The target was a bacterial plasmid stabilization protein. Its binding site lay mainly along two helices, with nonpolar residues such as Phe18, Ile22, Pro30 and Phe34 among polar ones such as Glu15, Thr19, Asn38 and Glu41.

Target sequence: MPADKYQVRFLSIAEEDFTEIISFIAADNPTAAFAMANKIEKNLELLSENPNLGRIPREEEIRILGYRYLIVQNYLIFYTMEEKTIFVHRILHGARNYKTLL

The starting design was a 75-residue minibinder that met this surface with its second and third helices.

Starting sequence: METDEEIKARFERIEALIAADRIDEAAAEIDRVFDEAGASMTPSLRRQFRALTIALIKGTLNYRRKQAEERRRRQ

The two are predicted to dock like this:
């Protein structure tokens, strides 16, 4: 069993992002909503085992703040790391102008 | 077609499955309700069903995370 994984914590706005995404999908397809939720969770579990899996943003303004992000289908999961904890800041659709939202 | 009361009874069964930690069965029942009764739901029932689905998803993820944290602490 893994003994020294990073903890994953959602900021409150990331929790709201997650709820909005799942709610949007569930309105038309509950099975797809479960699948997306599970895929996000699986990727966060992988991240807890290897916090550097995420991509480094191209934008200097975001990069210098320590952000990384995962890509899960059409969504970007933005996070930072601090003392064995991964903080999920936002979960945003990849087509959005996420610079203004971080 | 199912009546509103029959649909509400299925929602109650899903809630009971969640309470009993039978998450895979709750998810399967949600899928069946959507497939079998989705066209019959009033807008009010659709909102309730969506809320139930979201609550199950979030509850499932929180439960899995707590169990993983407990395993780490016991090591």
């Amino acid at each position: 069993m893994p003994a020294d994984k990073y903890q994953v914590r959602f900021l409150s706005i990331a929790e709201e992002d997650f709820t909005e995404i799942i709610s949007f999908i569930a309105a038309d397809n509950p099975t797809a909503a479960f699948a997306m939720a599970n895929k996000i969770e699986k990727n966060l579990e992988l991240l807890s085992e290897n916090p550097n899996l995420g991509r480094i943003p191209r934008e200097e303004e975001i990069r210098i703040l320590g952000y990384r992000y995962l890509i899960v289908q059409n969504y970007l999961i933005f996070y930072t790391m601090e003392e064995k904890t991964i903080f999920v800041h936002r979960i945003l659709h990849g087509a959005r102008n996420y610079k203004t939202l971080l | 077609m199912e009546t509103d009361e029959e649909i509400k009874a299925r929602f109650e069964r899903i809630e009971a499955l969640i309470a009993a930690d039978r998450i895979d069965e709750a998810a399967a029942e949600i899928d069946r309700v959507f497939d079998e009764a989705g066209a019959s739901m009033t807008p009010s029932l659709r909102r309730q069903f969506r809320a139930l689905t979201i609550a199950l998803i979030k509850g499932t993820l929180n439960y899995r995370r707590k169990q993983a944290e407990e395993r780490r602490r016991r090591q």

All complexes were modeled, so the structures and binding outcomes are predictions rather than measurements. Each mutant was made from, and compared with, the best binder so far, called the working design. Substitutions always refer to the binder.

## Mutant 1: positions 34 and 53

Phenylalanine 34 to valine with threonine 53 to tryptophan gave a poorer predicted binder. Both original residues had rested against target Pro30, and Phe34 also reached target Asp28 and Asn29. The mutant could not be placed reliably. Valine may have left a gap, or tryptophan may have crowded the site.

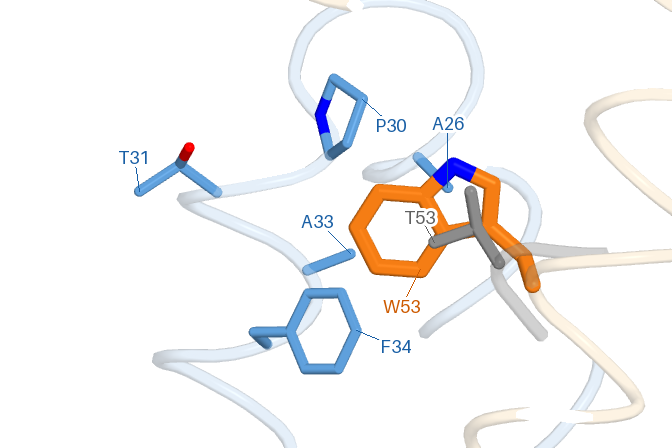
Threonine 53 to tryptophan, overlaid on the earlier pose near target Pro30 and Phe34, with the old side chain gray, the new one orange and target residues blue. Throughout, dashed lines are the polar contacts of just the one model drawn; the discussion ignores those that don't recur across predictions.

## Mutant 2: positions 49 and 72

Phenylalanine 49 to tyrosine with arginine 72 to histidine was disfavored by the calculation. Phe49 had touched target Pro30, while Arg72 lay near the similarly charged target Lys5. No dependable complex emerged. A hydroxyl in a nonpolar contact might have been costly, but the two effects were inseparable.

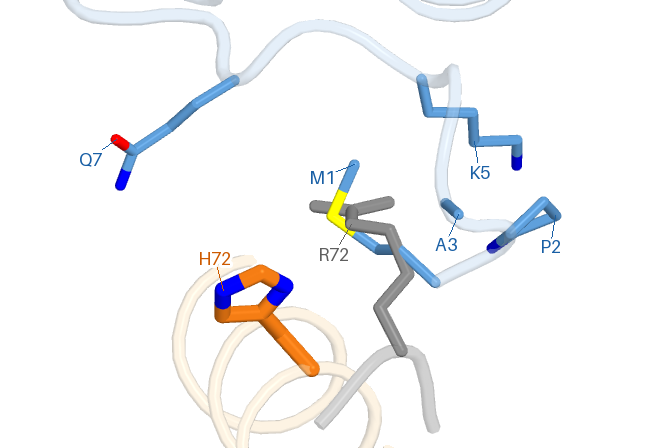
Arginine 72 to histidine, near target Lys5 and Gln7.

## Mutant 3: positions 30 and 58

Isoleucine 30 to phenylalanine with lysine 58 to arginine left predicted affinity about the same. Phe30 retained the contacts with target Pro30 and Phe34. Arg58 kept the hydrogen bond to target Thr19 and exchanged packing on Phe18 for a salt bridge to Glu15, while binder Asp31 lost its hydrogen bond. Gains and losses may have canceled, and neither substitution was kept.

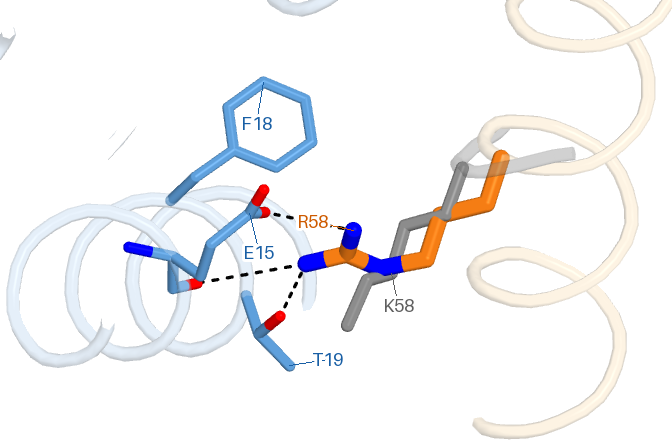
Lysine 58 to arginine, with target Glu15, Phe18 and Thr19.

## Mutant 4: position 72

Arginine 72 to glutamine was neutral in the calculation and was not adopted. Glutamine removed the positive charge beside target Lys5 and only grazed Lys5 and Gln7, suggesting that the repulsion had mattered little.

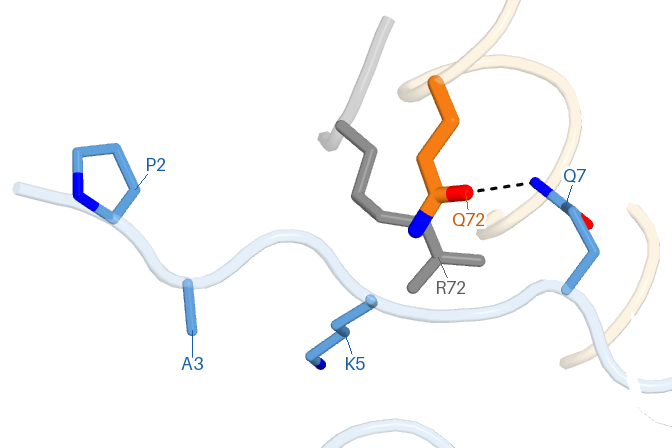
Arginine 72 to glutamine, near target Lys5 and Gln7.

## Mutant 5: position 54

Isoleucine 54 to valine increased predicted affinity. Isoleucine had contacted target Ser23, whereas valine reached both Ser23 and Ile22. The smaller side chain probably let the third helix settle more snugly. Binder Arg72 also no longer lay near target Lys5. This mutant became the working design.

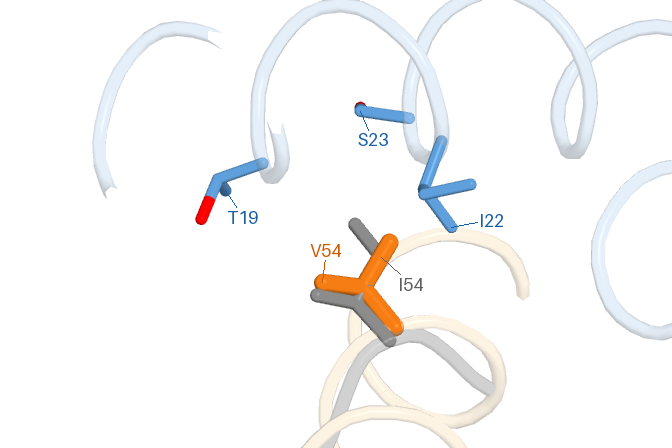
Isoleucine 54 to valine, beside target Thr19, Ile22 and Ser23.

## Mutant 6: position 57

Isoleucine 57 to valine decreased predicted affinity. Ile57 had nestled among target Ile22, Ala33 and Phe34, and with valine the binding mode became uncertain. Here, at the center of the interface, the extra carbon was probably needed to fill a nonpolar hollow.

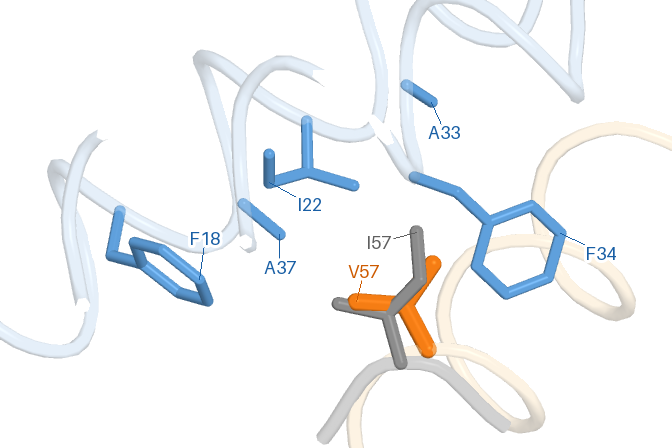
Isoleucine 57 to valine, among target Ile22, Ala33 and Phe34.

## Mutant 7: positions 53 and 69

Threonine 53 to tyrosine with glutamate 69 to aspartate was strongly disfavored by the calculation, which found no convincing complex. Thr53 had fitted against target Ala26 and Pro30, whereas Glu69 only brushed target Gln7. Crowding by tyrosine was the likelier cause, echoing the tryptophan mutant, although neither ring was tested alone.

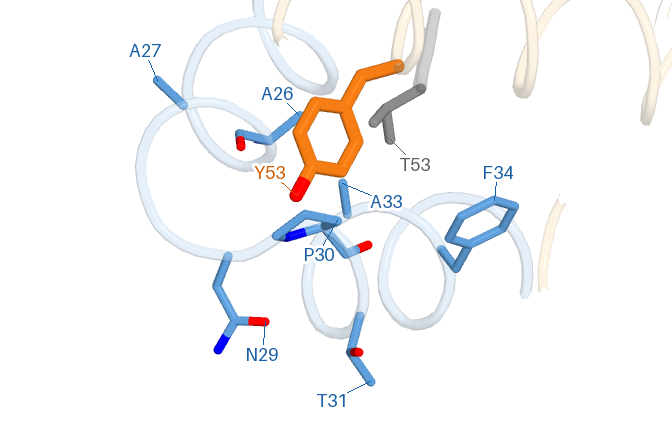
Threonine 53 to tyrosine, overlaid on the earlier pose near target Ala26, Pro30 and Phe34.

## Mutant 8: positions 34 and 50

Phenylalanine 34 to histidine with arginine 50 to isoleucine produced a better predicted binder. Histidine kept a ring against target Pro30 and added a hydrogen bond to the backbone of Asp28. Isoleucine covered target Ala26 as well as Ser23 and Ala27, a patch of small residues that plausibly suited a compact nonpolar group. Either could have supplied the gain, and both entered the working design.

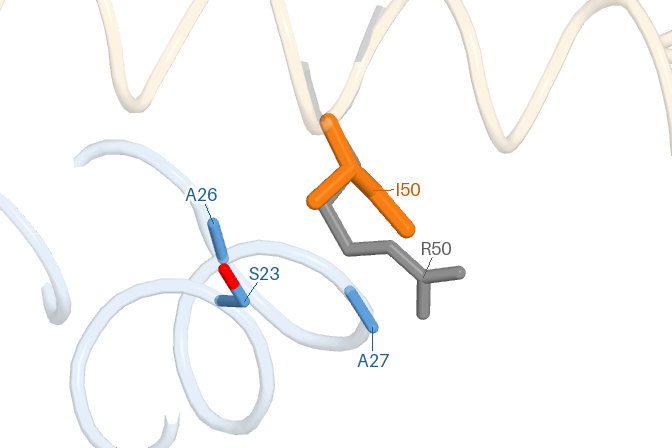
Arginine 50 to isoleucine, facing target Ser23, Ala26 and Ala27.

## Mutant 9: position 30

Predicted affinity fell sharply on changing isoleucine 30 to lysine. Ile30 had lain against target Pro30, and the mutant had no well-defined pose. Since phenylalanine had been tolerated here in a double mutant, charge in a nonpolar contact was a likelier problem than size.

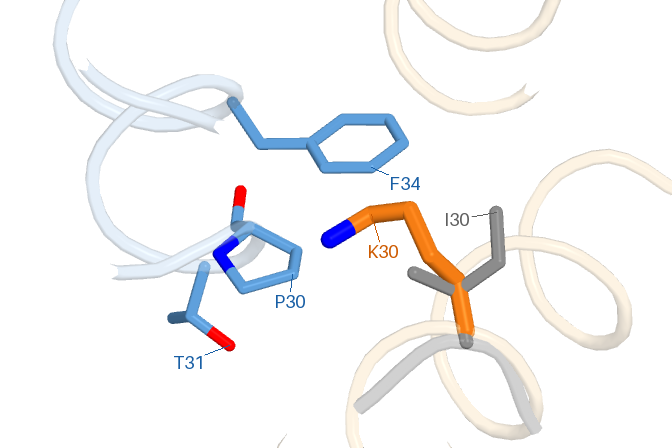
Isoleucine 30 to lysine, overlaid on the earlier pose near target Pro30, Thr31 and Phe34.

## Mutant 10: positions 56 and 64

Leucine 56 to asparagine with arginine 64 to glutamine was expected to reduce affinity greatly. Leu56 had covered target Phe34, and Arg64 had hydrogen-bonded to target Asn38. No reliable complex was obtained. Asparagine is a poor partner for an aromatic face, but this mutant alone could not apportion the loss.

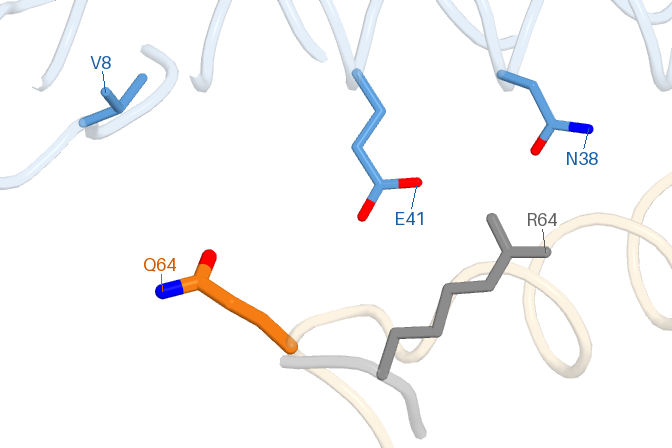
Arginine 64 to glutamine, overlaid on the earlier pose near target Asn38 and Glu41.

## Mutant 11: positions 49 and 56

Phenylalanine 49 to valine with leucine 56 to methionine lowered predicted affinity. Methionine preserved the contact with target Phe34, but valine scarcely reached target Pro30, suggesting lost packing as the cause. New contacts elsewhere, including a hydrogen bond from binder Arg46 to the backbone of target Ala27, did not compensate.

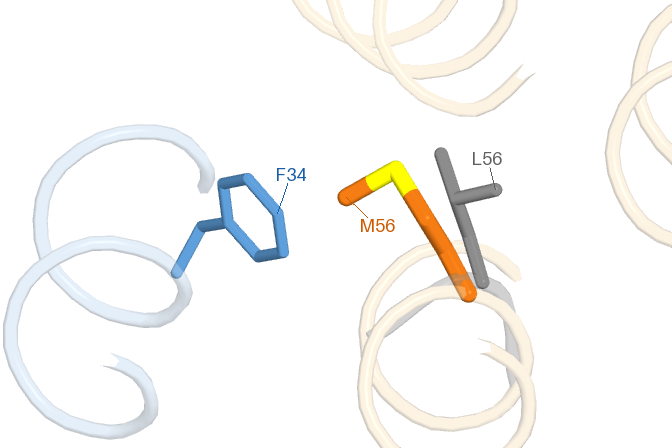
Leucine 56 to methionine, beside target Phe34.

## Mutant 12: position 61

Leucine 61 to lysine yielded a poorer predicted binder. Leucine had packed against target Phe18 and Glu41. Lysine kept Phe18 and formed a salt bridge with Glu15, but left Glu41. The ion pair apparently did not repay the loss of a nonpolar side chain.

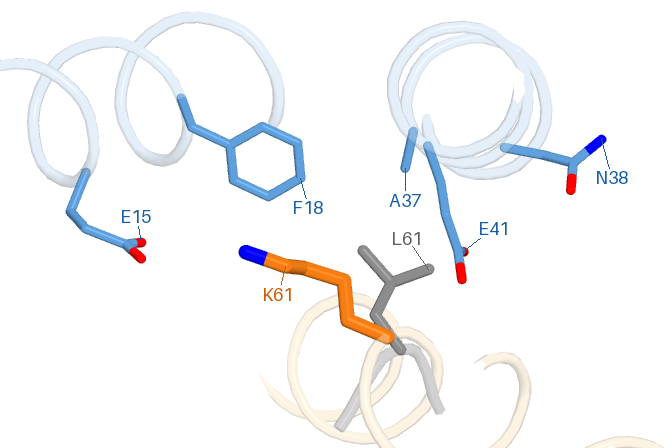
Leucine 61 to lysine, with target Glu15, Phe18 and Glu41.

## Mutant 13: positions 27 and 31

Alanine 27 to leucine with aspartate 31 to arginine made little difference to predicted affinity. Leucine touched target Phe34 as alanine had, and arginine took over the hydrogen bond to target Thr31. These positions seemed permissive, and the working design stayed unchanged.

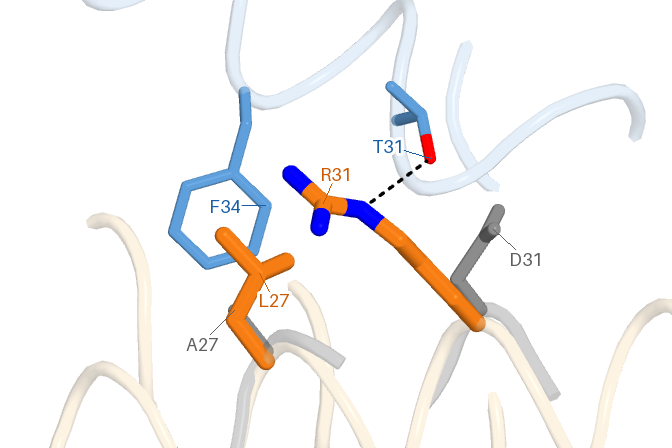
Alanine 27 to leucine and aspartate 31 to arginine, near target Thr31 and Phe34.

## Mutant 14: position 64

Arginine 64 to glutamine, now made alone, was neither favored nor disfavored by the calculation and was not kept. Glutamine gave up the hydrogen bond to target Asn38 and merely skimmed Glu41. That bond thus appeared dispensable, implicating asparagine 56 in the large predicted loss of mutant 10.

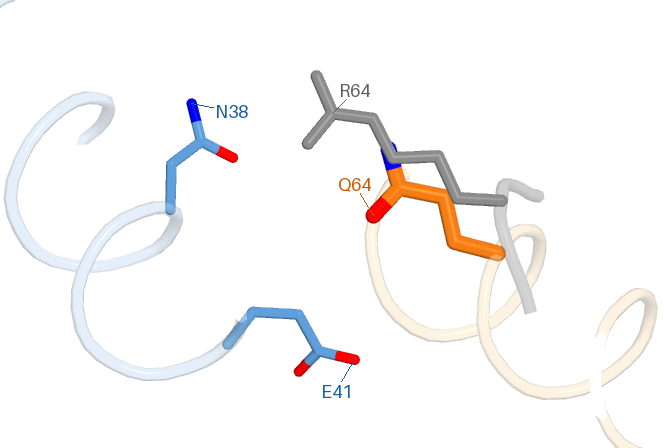
Arginine 64 to glutamine, with target Asn38 and Glu41.

## Mutant 15: positions 34 and 50

Histidine 34 to leucine with isoleucine 50 to arginine gave a much poorer predicted binder, with no trustworthy pose. Leucine could not reproduce the hydrogen bond to the backbone of target Asp28, and arginine replaced the nonpolar cover on Ser23, Ala26 and Ala27. Because the starting design had accommodated Arg50, losing the ring at 34 may have contributed substantially.

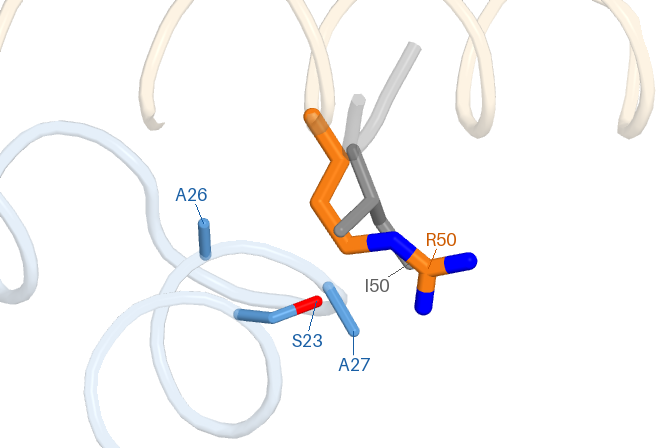
Isoleucine 50 to arginine, facing target Ser23, Ala26 and Ala27.

## Mutant 16: positions 31 and 61

Aspartate 31 to isoleucine with leucine 61 to phenylalanine was expected to enhance affinity greatly. Phenylalanine retained target Phe18 and Glu41 and extended to Phe10 and Ile40. Isoleucine surrendered the hydrogen bond to target Thr31 and made only glancing contacts. Binder Ile30 and Thr53 also gained contact with target Phe34, while binder Ile50 left Ser23. Fuller packing by the new ring was the most plausible explanation, though it was not isolated. Both substitutions joined the working design.

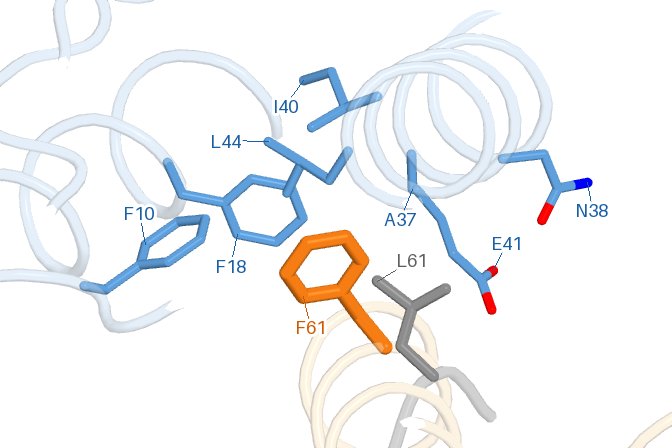
Leucine 61 to phenylalanine, among target Phe10, Phe18, Ile40 and Glu41.

## Mutant 17: positions 58 and 64

Lysine 58 to tyrosine with arginine 64 to glutamate decreased predicted affinity markedly. Tyrosine still touched target Phe18 but lost the hydrogen bond to Thr19. Arg64 had by now paired with target Glu41 as well as Asn38; glutamate lost both, perhaps repelled by Glu41. Salt bridges from binder Arg65 to target Glu15 and from binder Arg72 to target Glu45 also disappeared.

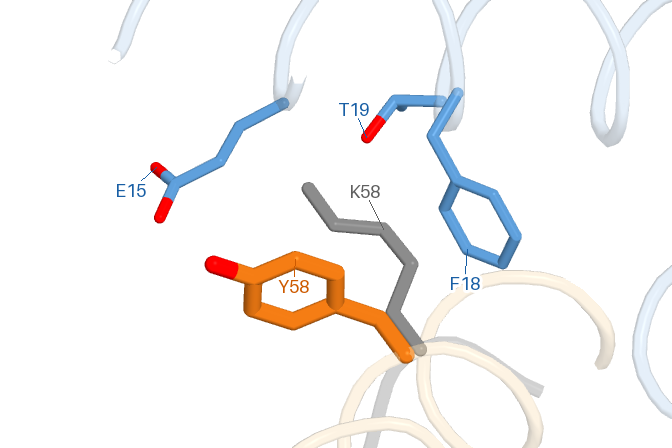
Lysine 58 to tyrosine, with target Glu15, Phe18 and Thr19.

## Mutant 18: position 57

Isoleucine 57 to glutamate was heavily disfavored by the calculation, and the binder could not be positioned with confidence. Burying a carboxylate among target Ile22, Ala33 and Phe34 would strip away its water without offering a countercharge. As with valine, the substitution probably spoiled the central nonpolar fit.

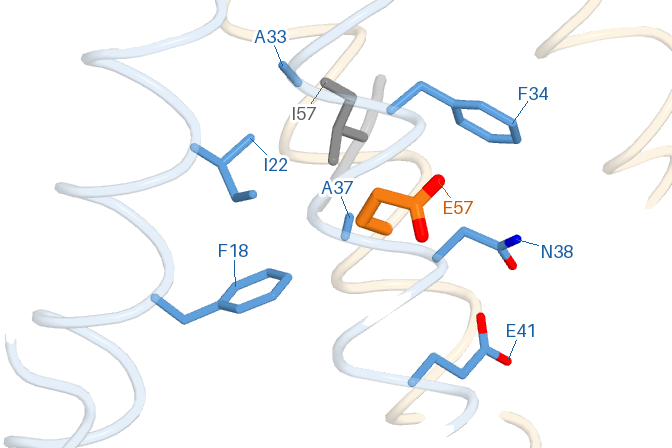
Isoleucine 57 to glutamate, among target Phe18, Ile22, Ala33 and Phe34.

## The final design and its interface

Mutant 16 was the best overall, a far better predicted binder than the start, with a confidently modeled interface. It carried Ile31, His34, Ile50, Val54 and Phe61.

Final sequence: METDEEIKARFERIEALIAADRIDEAAAEIIRVHDEAGASMTPSLRRQFIALTVALIKGTFNYRRKQAEERRRRQ

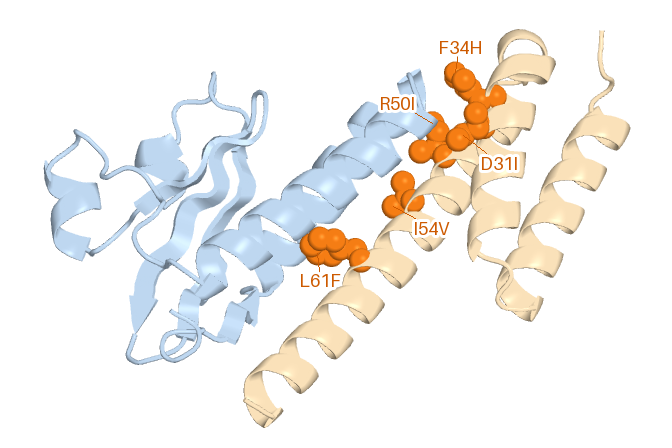
The final complex, with the target pale blue, the binder pale orange and side chains that differ from the start as orange spheres.

The predictions favored a closely fitted nonpolar core: isoleucine at binder position 57 against target Ile22, Ala33 and Phe34, valine at 54, and hydrophobic residues at 30 and 56. Paired substitutions also supported phenylalanine at 61 beside target Phe10 and Phe18, phenylalanine at 49, isoleucine at 50, a small residue at 53, and histidine at 34 to reach the backbone of target Asp28.

Around this core, the favored design placed a hydrogen-bond donor at 58 for target Thr19 and arginines at 64, 65 and 72 facing target glutamates, although glutamine had been tolerated at 64 and 72 in earlier designs. The calculations argued against charge at 30, 57 or 61 and against shortening 57. Less directly, they argued against large rings at 53, aliphatic residues at 34, a small residue at 49, a polar one at 56 and an acidic one at 64.